# Nanobody design against an ArsR family transcriptional regulator

The target was an ArsR family transcriptional regulator from Candidatus Woesearchaeota.

Target sequence: MEGSNNKRTFDELREIILRDLTQSQKTINQISSETGINWKTVENHLTFLVGKGLAREIFSSKFVRIFEATEKGQAAANGGQQDNSQFEKTGEVKIG

Starting nanobody, numbered sequentially along the chain: QVQLVESGGGLVQPGGSLRLSCAASGSIPNFDLVGWYRQAPGEQRESVASMFLGRKIDYADSVKGRFTISRDNAKNTVALQMNSLKPEDTAVYYCHAILILPRGTNLYWGQGTQVTVSS

The two are predicted to dock like this:
Amino acid sequence: MEGSNNKRTFDELREIILRDLTQSQKTINQISSETGINWKTVENHLTFLVGKGLAREIFSSKFVRIFEATEKGQAAANGGQQDNSQFEKTGEVKIG
Amino acid sequence: QVQLVESGGGLVQPGGSLRLSCAASGSIPNFDLVGWYRQAPGEQRESVASMFLGRKIDYADSVKGRFTISRDNAKNTVALQMNSLKPEDTAVYYCHAILILPRGTNLYWGQGTQVTVSS
Repeated sequence: MEGSNNKRTFDELREIILRDLTQSQKTINQISSETGINWKTVENHLTFLVGKGLAREIFSSKFVRIFEATEKGQAAANGGQQDNSQFEKTGEVKIG
Repeated sequence: QVQLVESGGGLVQPGGSLRLSCAASGSIPNFDLVGWYRQAPGEQRESVASMFLGRKIDYADSVKGRFTISRDNAKNTVALQMNSLKPEDTAVYYCHAILILPRGTNLYWGQGTQVTVSS
């Protein structure tokens, strides 16, 4: 349903990306391929997750960027249905 | 299981040359990316040279034309030829390798070798 998708889609995409990243260290391309989420969208959400301390970039070069979930990110993903507070963007205004 | 071991570091005068070598243990034949990072005291680790898929090479701007990365697949080694060395090249140099697998990516780091460029 389209009416709630902007807000829920951001939070849902972040959860999907974070859960995928808890499986192993991964490149942006791997996350994109495994989740079906567009590469740019994955990159943007990883920036958010790194800013929240849920993920970190462990390698960066011209050709390859590799990420892993932090301990905090592992706990957030493994807690089942995560509460909204860990995925809410600090200082962000929700649309709607 | 995979171990990377650097060698060839040392003390050299400005304008001198060194050749670093990185040997990989184990039977992993085809790293997707190999390269060299360096870290000077009080600075972040930075990329020096990378070779992706055996054919795409990138160098940091500060080392272009002076450093050359190369690979010997038969011996499973990676080398960094460093010419016209400057004091600013002083750092610990780390070999790294990346193996991209269907379920995840493995990143390997060597222990580092000290390069000191000083009169």

All structures and outcomes here were computed predictions, and none was confirmed by experiment.

## Trial 1: F52L/I98F

Binder Phe52 in CDR2 lay against target Phe63 and Val64, while Ile98 in CDR3 met target Phe59, Val64 and Ile66. Mutating both was expected to reduce affinity sharply, so the starting design remained the incumbent. No reliable binding pose emerged, leaving no contacts to show which mutation was responsible.

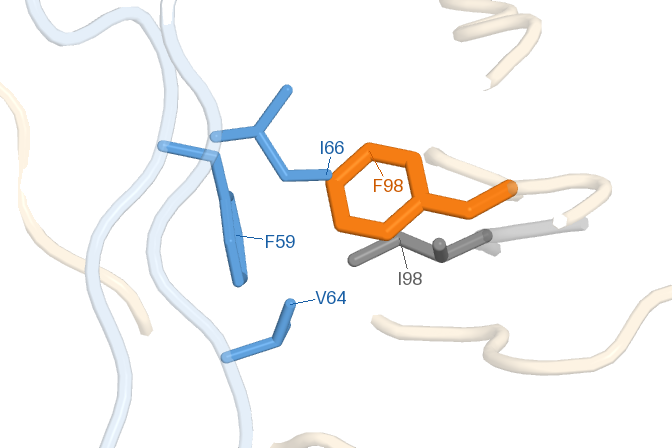
I98F beside target Phe59, Val64 and Ile66, with the old side chain gray, the new one orange and target residues blue. The close-ups each come from a single predicted structure, whose polar contacts are dashed; the discussion ignores those that don't recur across predictions.

## Trial 2: D58W/G104Y

Binder Asp58 touched target Phe63 and formed a salt bridge with Lys62, and binder Gly104 made a backbone hydrogen bond to target Gln30. Aromatic residues at both positions were expected to reduce affinity and were dropped. Trp58 kept both neighbors without the salt bridge, while Tyr104 kept the bond and reached target Ser24. The lost charge pair or the added bulk could have been responsible.

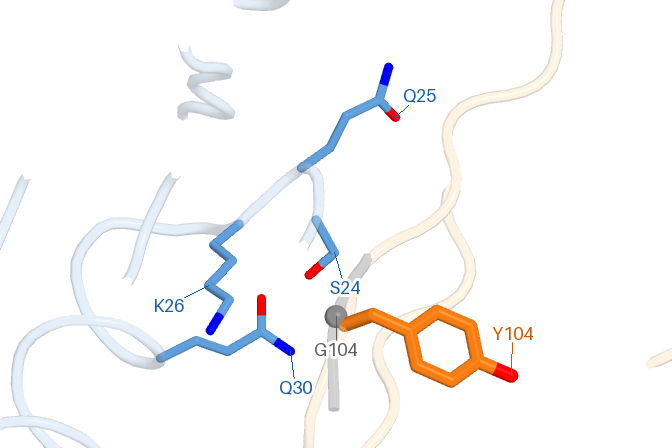
G104Y with target Ser24, Gln25, Lys26 and Gln30.

## Trial 3: L33I/D58E

Leu33 in CDR1 contacted target Phe59, Phe63 and Val64, and binder Asp58 paired with target Lys62. Two conservative mutations here were expected to reduce affinity greatly, and neither was kept. Both new residues lost target Phe63, and Glu58 bonded to the backbone of target Lys62 in place of the salt bridge. Packing also loosened along CDR3, suggesting that small changes in shape had shifted the whole binder.

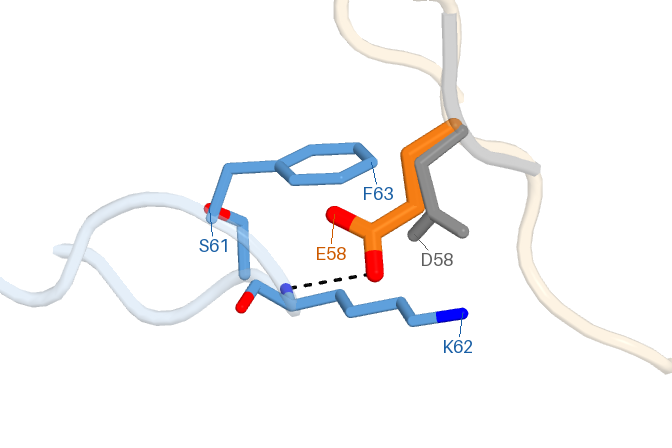
D58E near target Ser61, Lys62 and Phe63, with the old binder superimposed on the new pose.

## Trial 4: L33E/K56D

Acidic residues replaced binder Leu33, which lay on target Phe59, Phe63 and Val64, and binder Lys56, which touched Phe63. The pair was expected to enhance affinity, and this design became the incumbent.

Glu33 gave up Val64 but held both aromatic rings and gained a hydrogen bond to target Ser61. Asp56 still touched Phe63, while binder Asp58 lost its salt bridge. Glutamate plausibly suited the site because its methylene groups can lie against rings while its carboxylate accepts a hydrogen bond, although neither mutation was tested alone.

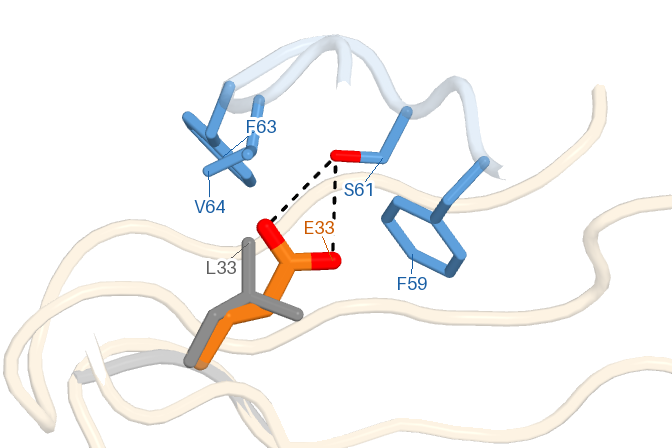
L33E among target Phe59, Ser61, Phe63 and Val64.

## Trial 5: S50Y/L107M

Binder Ser50 in CDR2 touched target Phe63, and Leu107 in CDR3 covered target Ile58 and Phe59. A large reduction in affinity was expected from these mutations, so the incumbent stood. Tyr50 added contacts with target Ser61 and Lys62, Met107 reached target Ile66, and the Asp58 salt bridge returned. However, binder Glu33 lost Phe59, and framework Tyr37 lost its hydrogen bond to the target Ser60 backbone. The new contacts may have come at the cost of a well-seated core.

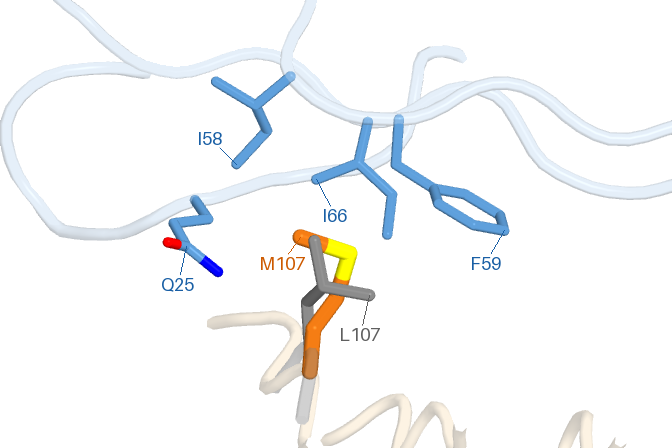
L107M with target Gln25, Ile58, Phe59 and Ile66.

## Trial 6: G104R

Gly104 in CDR3 engaged target Gln30 through a backbone hydrogen bond. Arginine here was expected to enhance affinity and joined L33E/K56D in the incumbent.

Arg104 kept that bond and added no contact of its own. Its neighbor Arg103 gained a hydrogen bond to target Gln23, despite also approaching the positive charge of target Lys26. The benefit therefore looked indirect: replacing flexible glycine may have favored a loop conformation that fitted the target better.

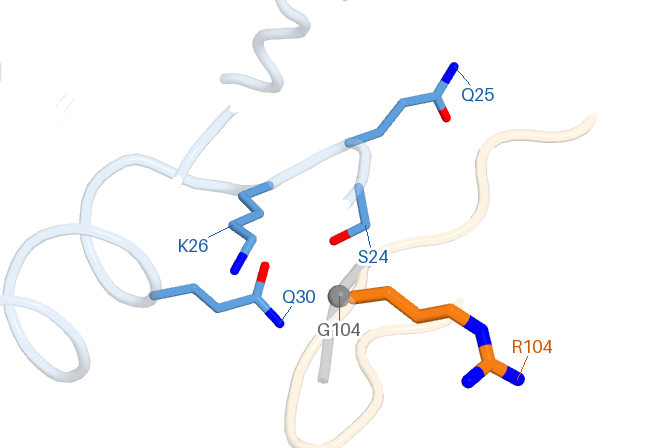
G104R alongside target Ser24, Gln25, Lys26 and Gln30.

## Trial 7: I57Y

Ile57 in CDR2 only grazed target Phe63. Tyrosine was expected to leave affinity about unchanged and was not adopted. Its contact was equally marginal, probably because the position lay at the edge of the interface.

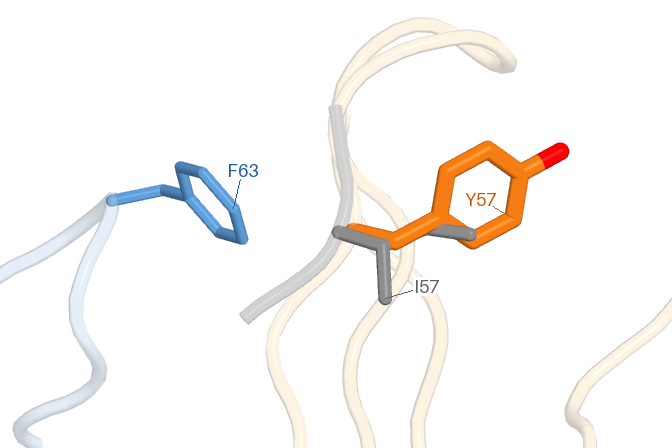
I57Y and target Phe63.

## Trial 8: D58F

Binder Asp58 now rested against target Lys62 and Phe63 without a salt bridge. With phenylalanine, expected affinity stayed about level, and aspartate was retained. The ring touched the same residues, suggesting that this incumbent did not need a negative charge there.

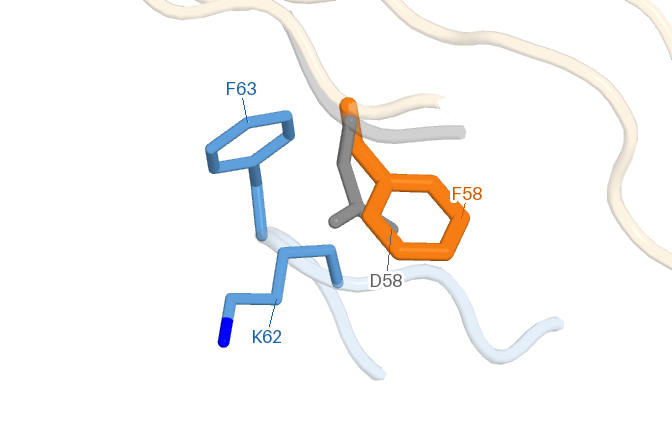
D58F next to target Lys62 and Phe63.

## Trial 9: H96W/R104H

In CDR3, His96 contacted target Phe59, and the Arg104 backbone bonded to target Gln30. The double mutation was expected to reduce affinity and was set aside. Both interactions survived and CDR3 gained others, but binder Ser50 lost target Phe63. These contacts did not clearly explain the decline.

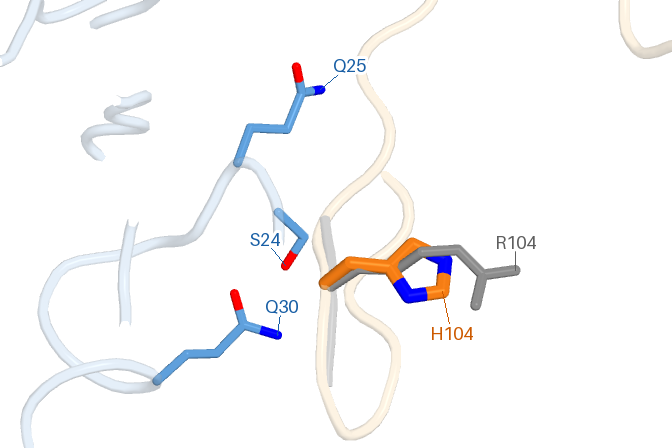
R104H with target Ser24, Gln25 and Gln30.

## Trial 10: F52L/R103T

Binder Phe52 spanned target Phe63 and Val64, while binder Arg103 bonded to target Gln23 and Ser24 and sat near Lys26. Shortening both side chains was expected to reduce affinity, leaving the incumbent in place. Leu52 and binder Ile98 both lost Val64. Thr103 made backbone hydrogen bonds to Ser24 and Lys26 but none to Gln23. Relief of charge repulsion apparently did not offset the losses.

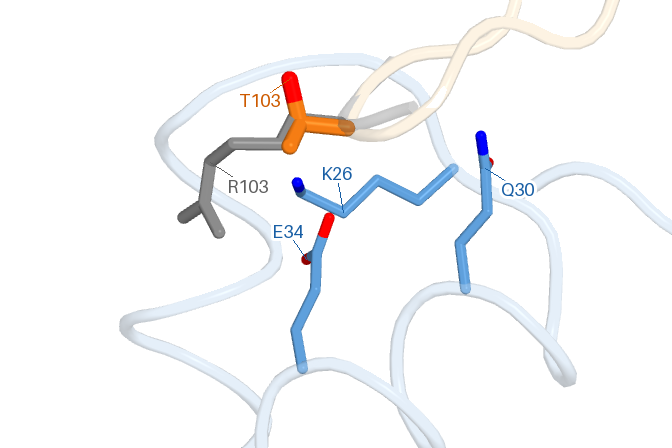
R103T with target Lys26, Gln30 and Glu34, the old binder overlaid on the new pose.

## Trial 11: I98L/L101W

Binder Ile98 sat among target Phe59, Val64 and Ile66, and binder Leu101 made a backbone hydrogen bond to target Gln30. Together the mutations were expected to reduce affinity severely, and they were discarded. Both positions kept their partners, and only the contact between binder Thr105 and target Thr27 disappeared. Altered branching or tryptophan's bulk might have strained CDR3, but the contacts did not account for so large an effect.

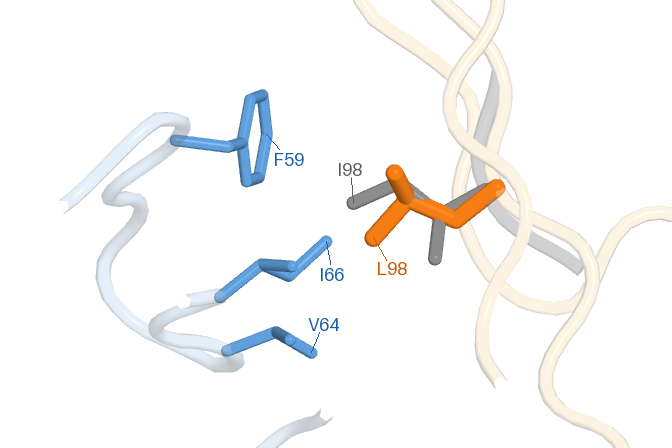
I98L against target Phe59, Val64 and Ile66.

## Trial 12: D56P/D58W

Both CDR2 aspartates touched target Phe63, and Asp58 also met target Lys62. No appreciable change in affinity was expected on replacing them, so the incumbent stayed. Pro56 drew away from Phe63, binder Arg55 came into contact with it, and Trp58 kept both partners. This side of CDR2 seemed able to accommodate very different chemistry.

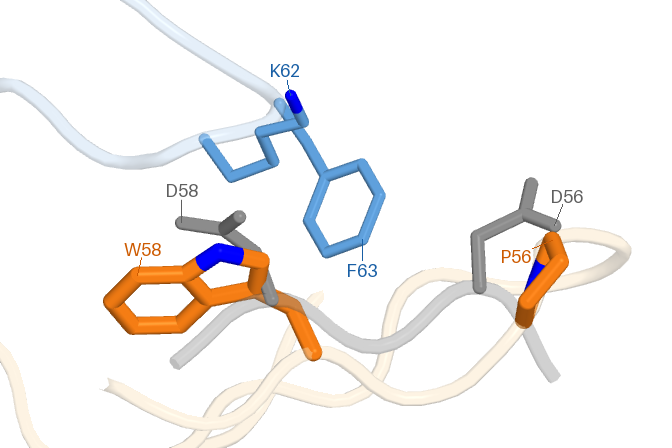
D56P/D58W beside target Lys62 and Phe63.

## Trial 13: L101V

Leu101 in CDR3 held target Gln30 through its backbone. Valine was expected to preserve affinity and was not carried forward. The hydrogen bond persisted, consistent with a position whose main chain did the work.

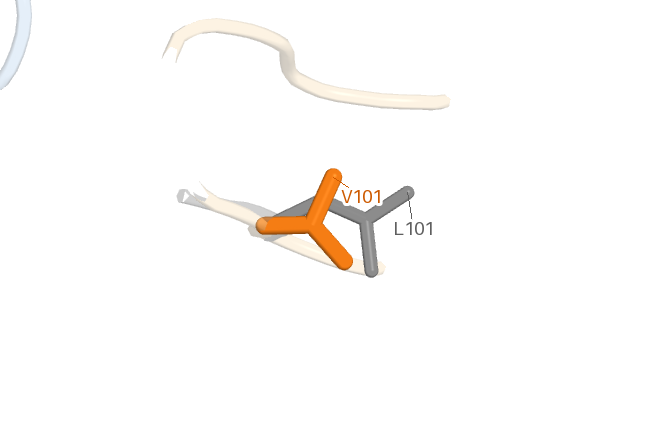
L101V, with no target residue near enough to be drawn.

## Trial 14: R104I

Binder Arg104 likewise made a backbone hydrogen bond to target Gln30. Isoleucine left expected affinity much the same, and arginine stayed. Ile104 kept the bond and touched target Ser24, while binder Thr105 gained a backbone hydrogen bond to target Gln25. Positive charge thus appeared dispensable, supporting the idea that trial 6 had benefited from replacing glycine.

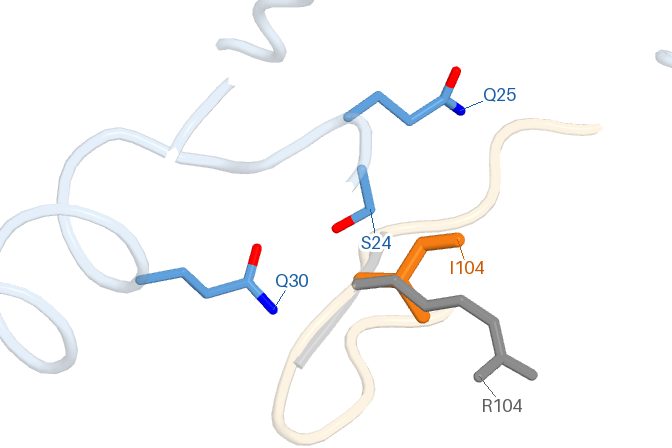
R104I near target Ser24, Gln25 and Gln30.

## Trial 15: D56L/I100H

Binder Asp56 contacted target Phe63, and Ile100 in CDR3 brushed target Thr27 and Gln30. This pair of mutations was expected to reduce affinity substantially and was rejected. Leu56 kept Phe63, and His100 lightly touched target Thr27 and Val64, but binder Phe52 and Ile98 both lost Val64. Histidine may have disturbed that hydrophobic cluster, though its effect was not isolated.

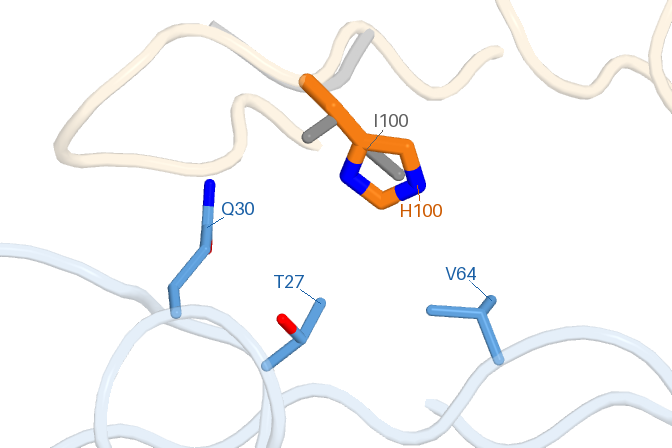
I100H with target Thr27, Gln30 and Val64.

## Trial 16: F52L/D56Y

Binder Phe52 and Asp56 shared target Phe63, with Phe52 also reaching target Val64. Reduced affinity was expected for the double mutant, and the incumbent held. Both new residues touched Phe63, but Leu52 again missed Val64. Every design containing F52L had fared worse, which suggested that the ring's reach mattered, although each carried a second mutation.

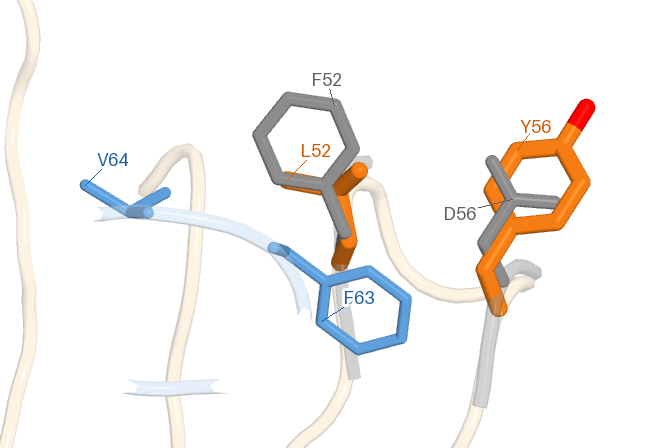
F52L/D56Y beside target Phe63 and Val64.

## Trial 17: L107D

Binder Leu107 lay on target Ile58 and Phe59. Aspartate was expected to reduce affinity and was not kept. It left both residues for target Ile66, while binder Tyr37 lost its bond to target Ser60 and binder Ser50 lost target Phe63. A short, charged side chain probably matched this hydrophobic patch poorly, since burying a carboxylate strips away its water.

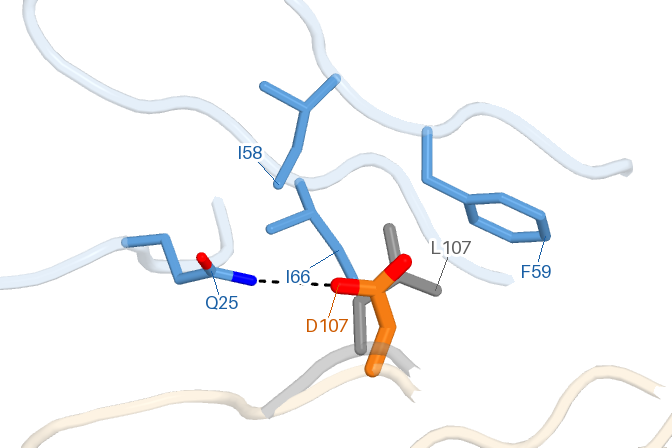
L107D with target Gln25, Ile58, Phe59 and Ile66.

## Trial 18: E33F

Binder Glu33 touched target Phe59 and Phe63 and hydrogen-bonded to Ser61. Phenylalanine was expected to reduce affinity markedly, so glutamate remained. The ring contacted all of these plus target Val64 but could not form the hydrogen bond. Binder Tyr37 lost its bond to target Ser60, and binder Ser50 and Phe52 lost Phe63 and Val64 respectively. The bulky ring likely pushed its neighbors off the target.

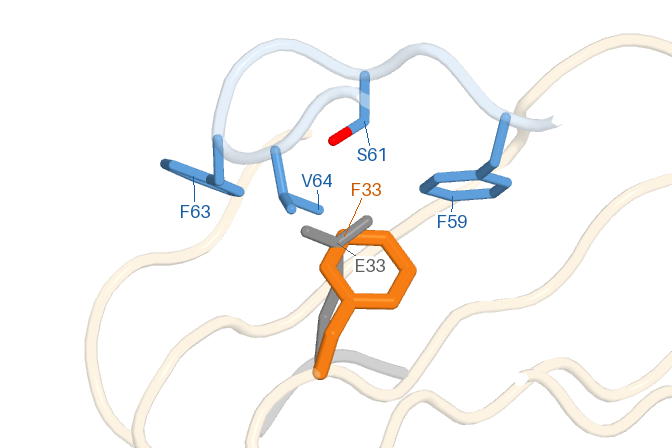
E33F among target Phe59, Ser61, Phe63 and Val64.

## Final design: L33E/K56D/G104R

The best design combined the mutations from trials 4 and 6. They were expected to enhance affinity greatly over the start, and the interface was predicted with confidence.

Final sequence: QVQLVESGGGLVQPGGSLRLSCAASGSIPNFDEVGWYRQAPGEQRESVASMFLGRDIDYADSVKGRFTISRDNAKNTVALQMNSLKPEDTAVYYCHAILILPRRTNLYWGQGTQVTVSS

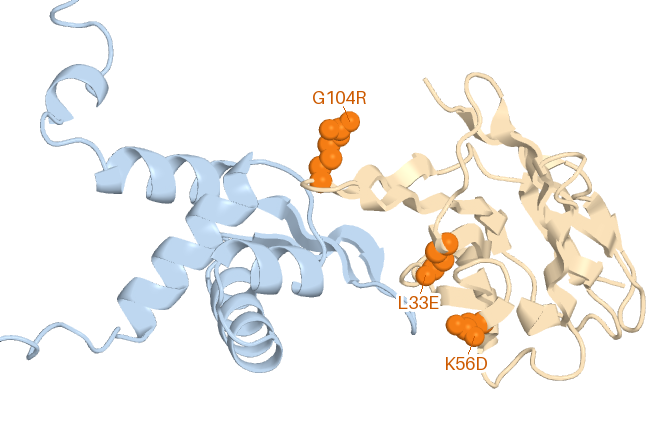
The final complex, with the target pale blue, the binder pale orange and the side chains of L33E/K56D/G104R as orange spheres.

## What the predictions favored

The predictions favored close hydrophobic packing on target Phe59, Phe63, Val64 and Ile66. On the binder, that meant keeping aromatic Phe52 and aliphatic Ile98 and Leu107, with Tyr37, His96 and Trp109 around target Phe59 and a small Ser50 beside target Phe63. Position 33 did best with glutamate, which combined packing with a hydrogen bond to target Ser61. Several of these preferences rested on paired mutations, and Tyr37 and Trp109 were never varied.

CDR3 held target Gln23, Ser24, Gln25 and Gln30 through hydrogen bonds from binder positions 101 and 103 to 105, many involving the backbone. Position 104 favored arginine over glycine, with isoleucine about as good. Binder positions 56 to 58 tolerated several substitutions without further gain.

The predictions argued against phenylalanine at binder position 33, aspartate at 107 and, less certainly, leucine at 52. Extra contacts were a poor guide to improvement, and designs fared worse whenever binder Tyr37 lost the target Ser60 backbone or binder position 52 or 98 lost target Val64.